Nanobody design against a phage head-tail joining protein

The target was the phage head-tail joining protein domain-containing protein from Planctomycetota.

Target sequence: MADLLEQAASWLGRMRNAHLARAVTYQRGGQSVDLSATLGSTDYQVADESGLTVQAVATDFLIAADRLVLDGIRTLPRPGDRIRLADGERVKVYEVLDLAGGGHFRPSDPYGQTLRIHTKQVDEES

Starting nanobody, numbered sequentially along the chain: QVQLQESGGGLVQPGGSLRLSCAASGLTLSDYYASWYRQAPGKERELVATTYGPDYAPQYADSVKGRFTISRDNAKNTVSLQMNSLKPEDTAVYYCNLLKEYGSPDDDYWGQGTQVTVSS

The predicted pose of the binder on its target:
């Protein structure tokens, strides 16, 4: 049916999908924790300077809620927290933000085990 | 203006129960994620329980699972924490926290705290 090359390509695609989770550093003030996060996006609407409604896109980080522990204290995301993501030799810096009144995070499942955190890239470092 | 008033704290023996209540005014509770935090003397404030709303199961710190139950009544604008099987290590000031689900990110409200003391 499928040759060995096609089967290997399918296996590699599944392995790449299994590695979509990224290592990130979650930061608040002088505290930080390393987390595994899956990236996503959320569309939202915002008024521009002329009052016209435009669509914007947030970068979302999905993390295990029980891993958000800063200095030994389990907590929830707050606006202004930062997430650092290594992307090759560069580090992208994201800031947790409210989506124009739509909130800054939400549970991603009915049990609140995964949090979807809304961010915008605010810096990039080498 | 926005005010959160906790009540229901007090002195109780180990194994006893207390029910904390947080009455909110100046806001609509259904717009907020509601949590209880606690702070023992000399320690930092820690998250105890969270309710995200009716579509989500509540979340609890491991140390209180099975003993504490958070609930909300959006019609009465109140959040409650039923605390059963209390232990001396539950001794702390308990704070109600409302974190805006919608709107401005700076609307993170805290109550004044209510003391819970578990002691023989």

All structures and binding outcomes here were computed rather than measured.

The first step made Tyr33Trp in CDR1 and Tyr52Arg in CDR2. Tyr33 had packed against target Phe105 and hydrogen-bonded to its backbone, while Tyr52 lay against target Phe105 and Pro107. The variant was a much poorer predicted binder than the start and could not be placed reliably. Tryptophan lacks tyrosine's hydroxyl, and arginine may have been too polar for this hydrophobic strand.

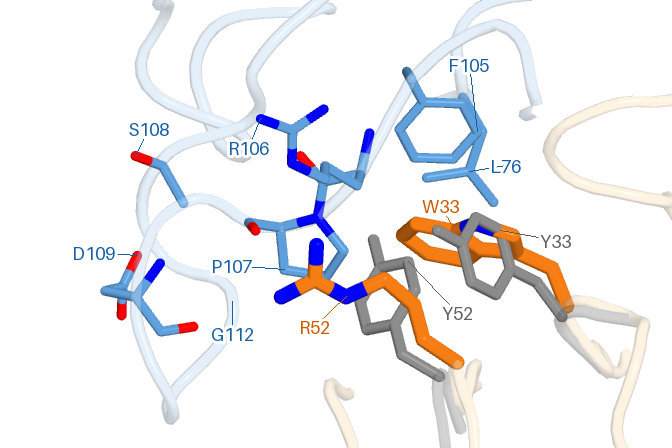
Tyr33Trp and Tyr52Arg laid onto the earlier pose near target Phe105 and Pro107, with old side chains gray, new ones orange and target residues blue. In every panel, a dashed line is a polar contact in that particular model; some don't hold up in repeat predictions, and the text doesn't count them.

Step 2 combined Tyr56Leu and Gln59Leu in CDR2. Tyr56 had rested on target Pro107 and Pro110, and Gln59 had hydrogen-bonded to the backbone of target Tyr111 and touched Gly112. A much poorer predicted binder resulted, with an uncertain pose. Leucine offers neither a flat ring for the prolines nor a hydrogen-bonding group, and either loss could have mattered.

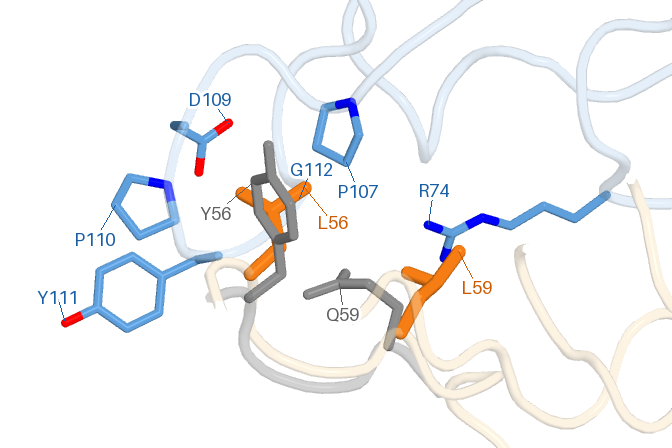
Tyr56Leu and Gln59Leu laid onto the earlier pose near target Pro107, Pro110 and Tyr111.

Step 3 paired Tyr33Ile, at the contact with target Phe105, with Lys100Asp in CDR3, where the lysine had grazed target His104. This was a poorer predicted binder, lacking a dependable pose. Losing the tyrosine's ring and hydrogen bond was a plausible cause, though the charge reversal may have contributed.

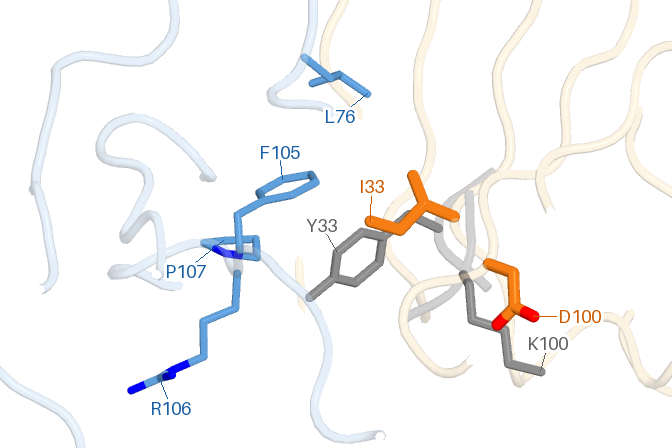
Tyr33Ile and Lys100Asp, with target Phe105 and Pro107.

In step 4, CDR3 received Tyr102Lys and Asp106Ser. Tyr102 had packed on target Gly101 and Gly102, whereas Asp106 had no consistent contact. The pair gave a better predicted binder and became the best design so far. Lys102 still touched target Gly102, and Ser106 met target Pro79. A less negative CDR3 may have suited the region around target Asp98.

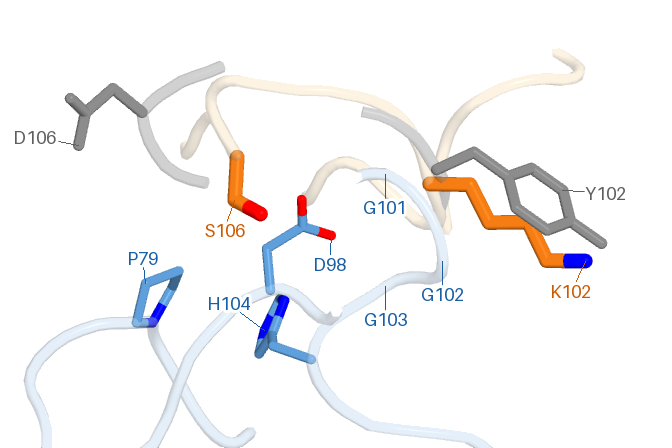
Tyr102Lys and Asp106Ser, with target Pro79, Asp98, Gly101 and Gly102.

Step 5 tried Gln59Ile and Glu101Leu. Gln59 had bonded to the target's Tyr111 backbone, and Glu101 in CDR3 had brushed target residues Gly102 to His104. The variant was a far poorer predicted binder than the best design so far, with no reliable placement. As in step 2, an aliphatic residue at 59 could not supply the hydrogen bond, a possible shared cause.

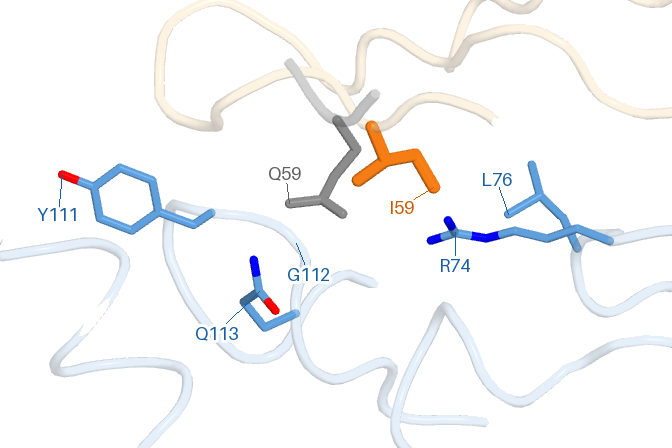
Gln59Ile, with target Tyr111 and Gly112.

Step 6 made the reversion Lys102Tyr along with Asp108Glu in CDR3. Lys102 had touched target Gly102, and Asp108 had formed a salt bridge with target Arg78. Together they made a poorer predicted binder. Both contacts survived, leaving the decline unexplained.

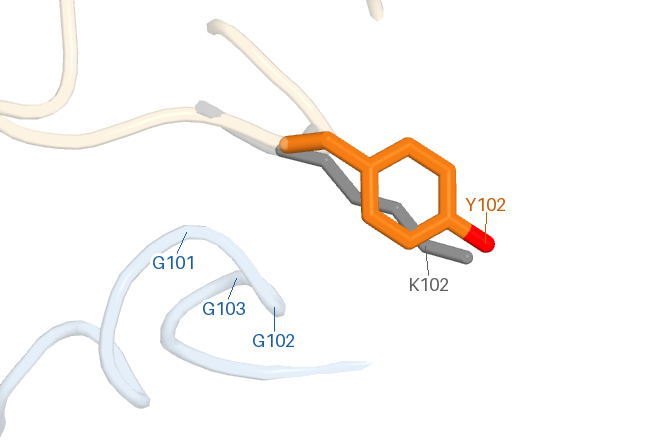
Lys102Tyr, with target Gly101, Gly102 and Gly103.

Tyr56Phe and Asp108Trp followed in step 7. Tyr56 had lain against target Pro107, Asp109 and Pro110, and Asp108 had paired with target Arg78. The outcome was a much poorer predicted binder whose position was uncertain. Replacing the salt-bridging acid with a bulky neutral ring seemed the likelier cause, but the missing hydroxyl at 56 could not be excluded.

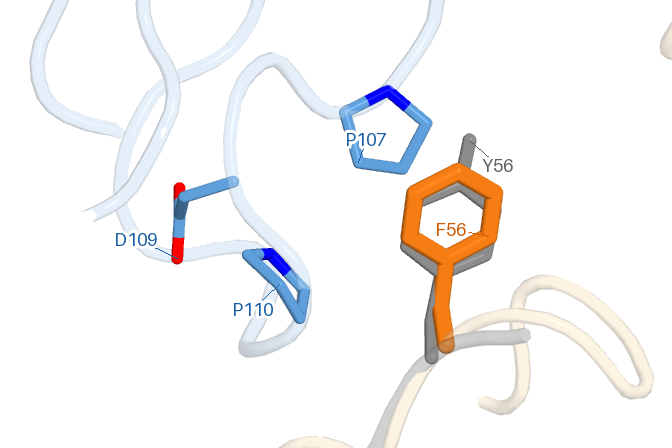
Tyr56Phe, with target Pro107, Asp109 and Pro110.

Step 8 introduced Thr50Ile and Ala57Tyr in CDR2. Thr50 had grazed target Leu76, while Ala57 had touched target Tyr111 and shared a backbone hydrogen bond with Pro110. This design was a better predicted binder, and both mutations were carried forward. Tyr57 kept those contacts and added packing on Pro110, while Ile50 remained marginal. The binder's Tyr52 reached target Leu76, and its framework Tyr37 bonded to the target's Arg74 backbone, although some other contacts lapsed. A subtle reseating may have helped.

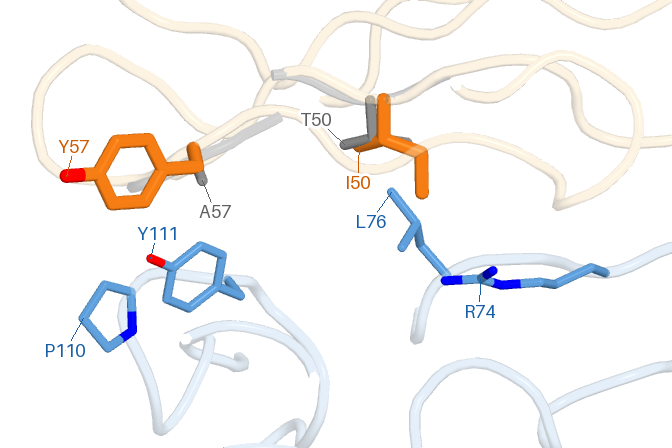
Thr50Ile and Ala57Tyr, with target Arg74, Leu76, Pro110 and Tyr111.

Step 9 combined Tyr56Met with Gly103Arg in CDR3. Tyr56 had covered target Pro107, Asp109 and Pro110, and the binder's Gly103 had bonded through its backbone to target Asp98. The variant proved a much poorer predicted binder. Met56 kept only the prolines, Arg103 bonded to the target's Gly101 backbone instead, and Lys102 lost its packing. Both the missing ring and a displaced CDR3 may have been costly.

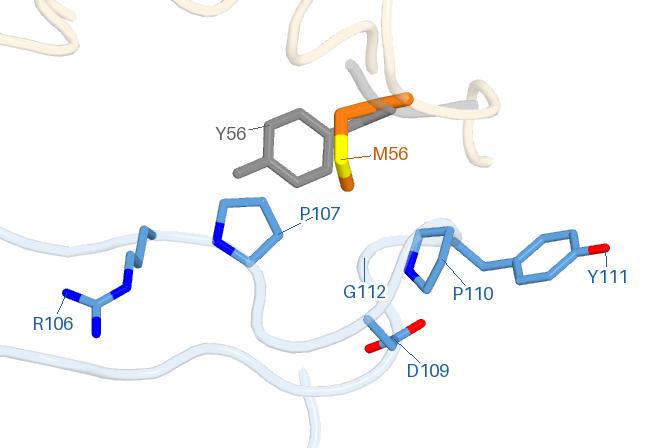
Tyr56Met, with target Pro107, Asp109 and Pro110.

Step 10 made Glu101Met and Gly103Asn. Glu101 had only brushed target Gly103 and His104, and the binder's Gly103 had held the backbone bond to target Asp98. A better predicted binder emerged and became the best design so far. Met101 stayed peripheral and Asn103 kept the bond. Binder Tyr52 gained target Gly112 and Leu115, and Lys102 gained target Gly101, while Ser106 eased away from target Pro79. Removing another negative charge may have let the loop settle.

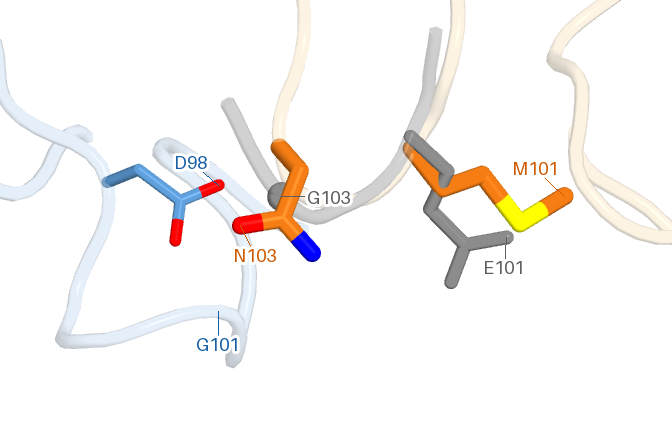
Glu101Met and Gly103Asn, with target Asp98 and Gly101.

In step 11, Ser104Val and Asp108Ser replaced CDR3 residues that had contacted target Pro79 and Arg78, respectively. This was a far poorer predicted binder. Val104 merely grazed target Asp98, and Ser108 scarcely reached Arg78. The lost salt bridge probably contributed, consistent with step 7.

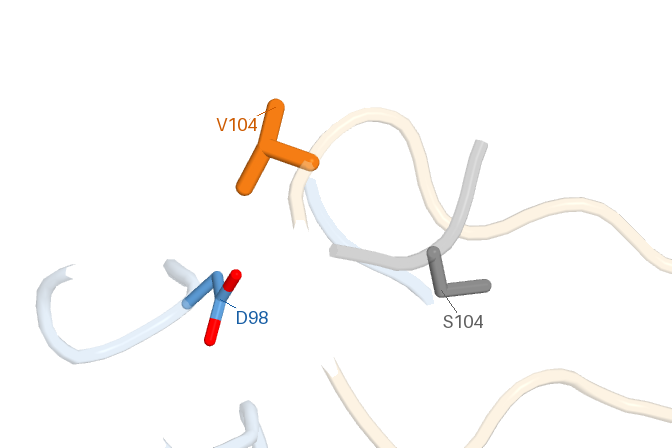
Ser104Val near target Asp98, with the old binder laid onto the new pose.

Step 12 tried Tyr57Gly and Ser106Ala. Tyr57 had packed on target Pro110 and Tyr111, and Ser106 had lightly touched target Arg78 and Pro79. The variant was about as good a predicted binder as the best design so far and was not kept. Ala106 remained marginal, and Gly57 lost the packing but retained the backbone bond to Pro110, suggesting that the ring was dispensable.

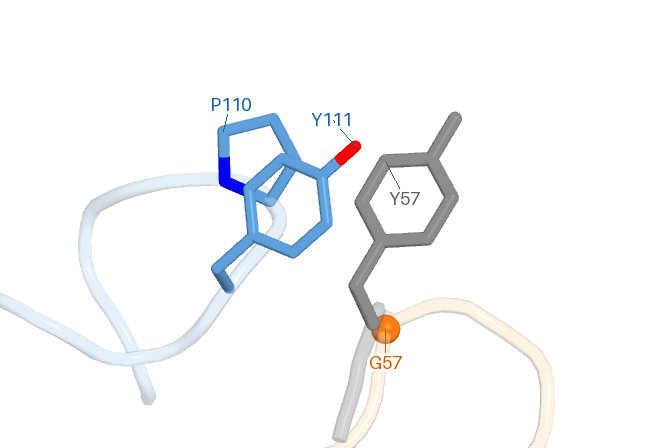
Tyr57Gly, with target Pro110 and Tyr111.

Step 13 brought Lys102Leu and Pro105Met into CDR3. Lys102 had lain along the target loop from Gly101 to Gly103, and Pro105 had skimmed target Pro79. They yielded a much poorer predicted binder with no trustworthy pose. Leucine may have suited the loop's exposed polar backbone less well than lysine did.

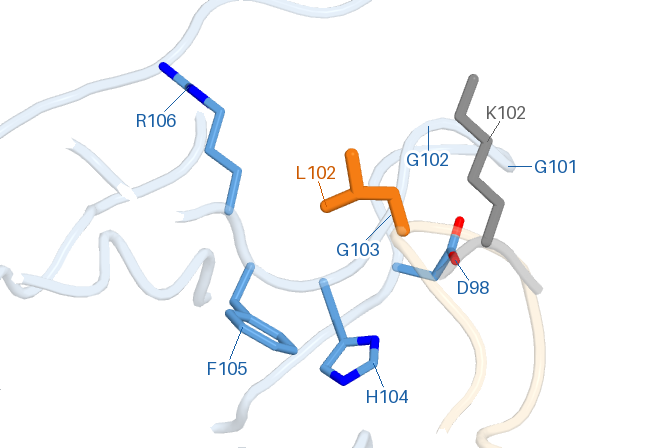
Lys102Leu laid onto the earlier pose near target Gly101, Gly102 and Gly103.

Step 14 made Pro105Ser and Asp107Asn at CDR3 positions that had grazed target Pro79 and Arg78, respectively. The result was a comparable predicted binder, and neither mutation was retained. Ser105 stayed marginal, Asn107 had no lasting contact, and Ser104 gained a hydrogen bond to target His104. Both mutated positions appeared to contribute little.

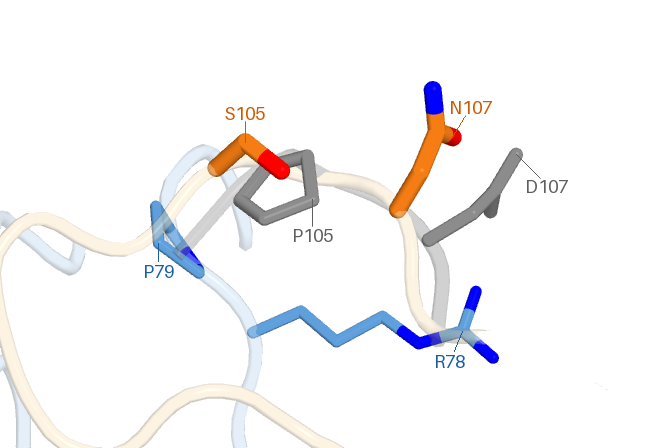
Pro105Ser and Asp107Asn, with target Arg78 and Pro79.

Step 15 paired Asn103Val with Ser106Arg. Asn103 had bonded through its backbone to target Asp98, and Ser106 had brushed target Arg78 and Pro79. The design was a much poorer predicted binder. Val103 kept the bond and packed on Asp98, while Arg106 found no stable partner. Binder Gln59 lost its bond to target Tyr111, and Ser104 left target Pro79. A greasy group beside Asp98, or a positive charge near Arg78, may have shifted the fit.

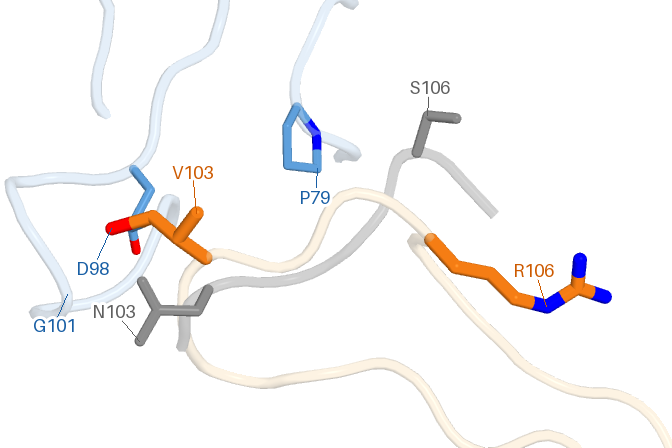
Asn103Val and Ser106Arg, with target Pro79, Asp98 and Gly101.

Step 16 combined Asp55Tyr in CDR2 with Met101Phe. Asp55 had barely reached target Pro110, and Met101 had skimmed target Gly103 and His104. A far poorer predicted binder came of it. Tyr55 remained peripheral, and Phe101 formed a backbone bond with target Gly103. Despite other new hydrogen bonds, binder Asn103 lost target Asp98 and Lys102 lost target Gly101 and Gly102, suggesting an unfavorable CDR3 rearrangement.

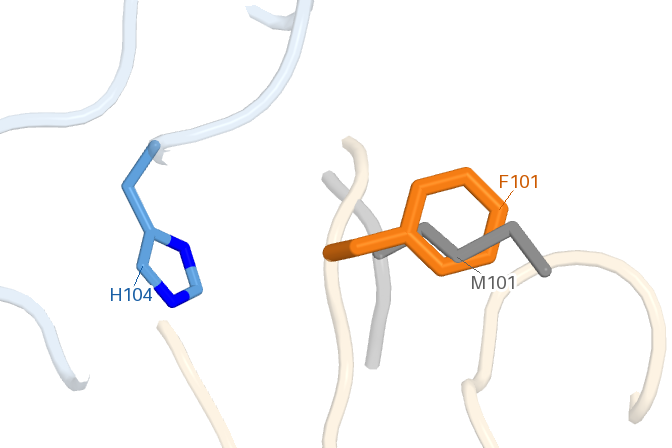
Met101Phe, with target His104.

The best design overall came from step 10 and carried Thr50Ile, Ala57Tyr, Glu101Met, Tyr102Lys, Gly103Asn and Asp106Ser. It was a far better predicted binder than the start, with a confidently modelled interface.

Final sequence: QVQLQESGGGLVQPGGSLRLSCAASGLTLSDYYASWYRQAPGKERELVAITYGPDYYPQYADSVKGRFTISRDNAKNTVSLQMNSLKPEDTAVYYCNLLKMKNSPSDDYWGQGTQVTVSS

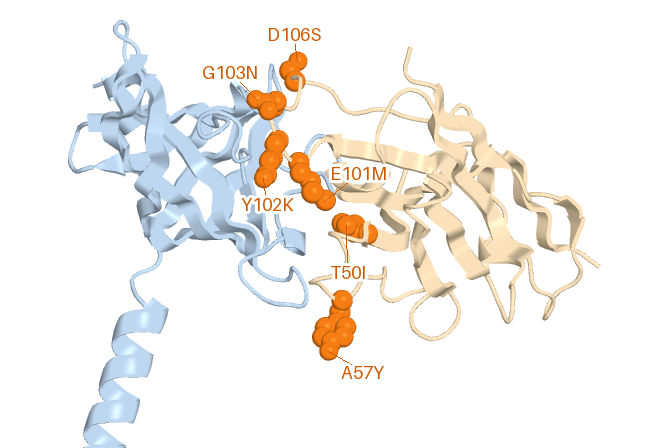
The final complex, with the target pale blue, the binder pale orange and side chains that differ from the start as orange spheres.

Because mutations came in pairs, single-position preferences remained inferences. The predictions favored tyrosines at binder positions 33, 52 and 56 against target Phe105, Pro107 and Pro110, a hydrogen-bonding glutamine at 59 for the target's Tyr111 backbone, and aspartate at 108 opposite target Arg78. In CDR3 they favored less negative charge, lysine at 102 along the target's glycine loop, and asparagine at 103, its backbone bonded to target Asp98. Binder positions 57, 105 and 107 tolerated the small residues tried. The predictions argued against replacing those three tyrosines, making 59 aliphatic, neutralizing 108, or putting arginine at 103 or 106.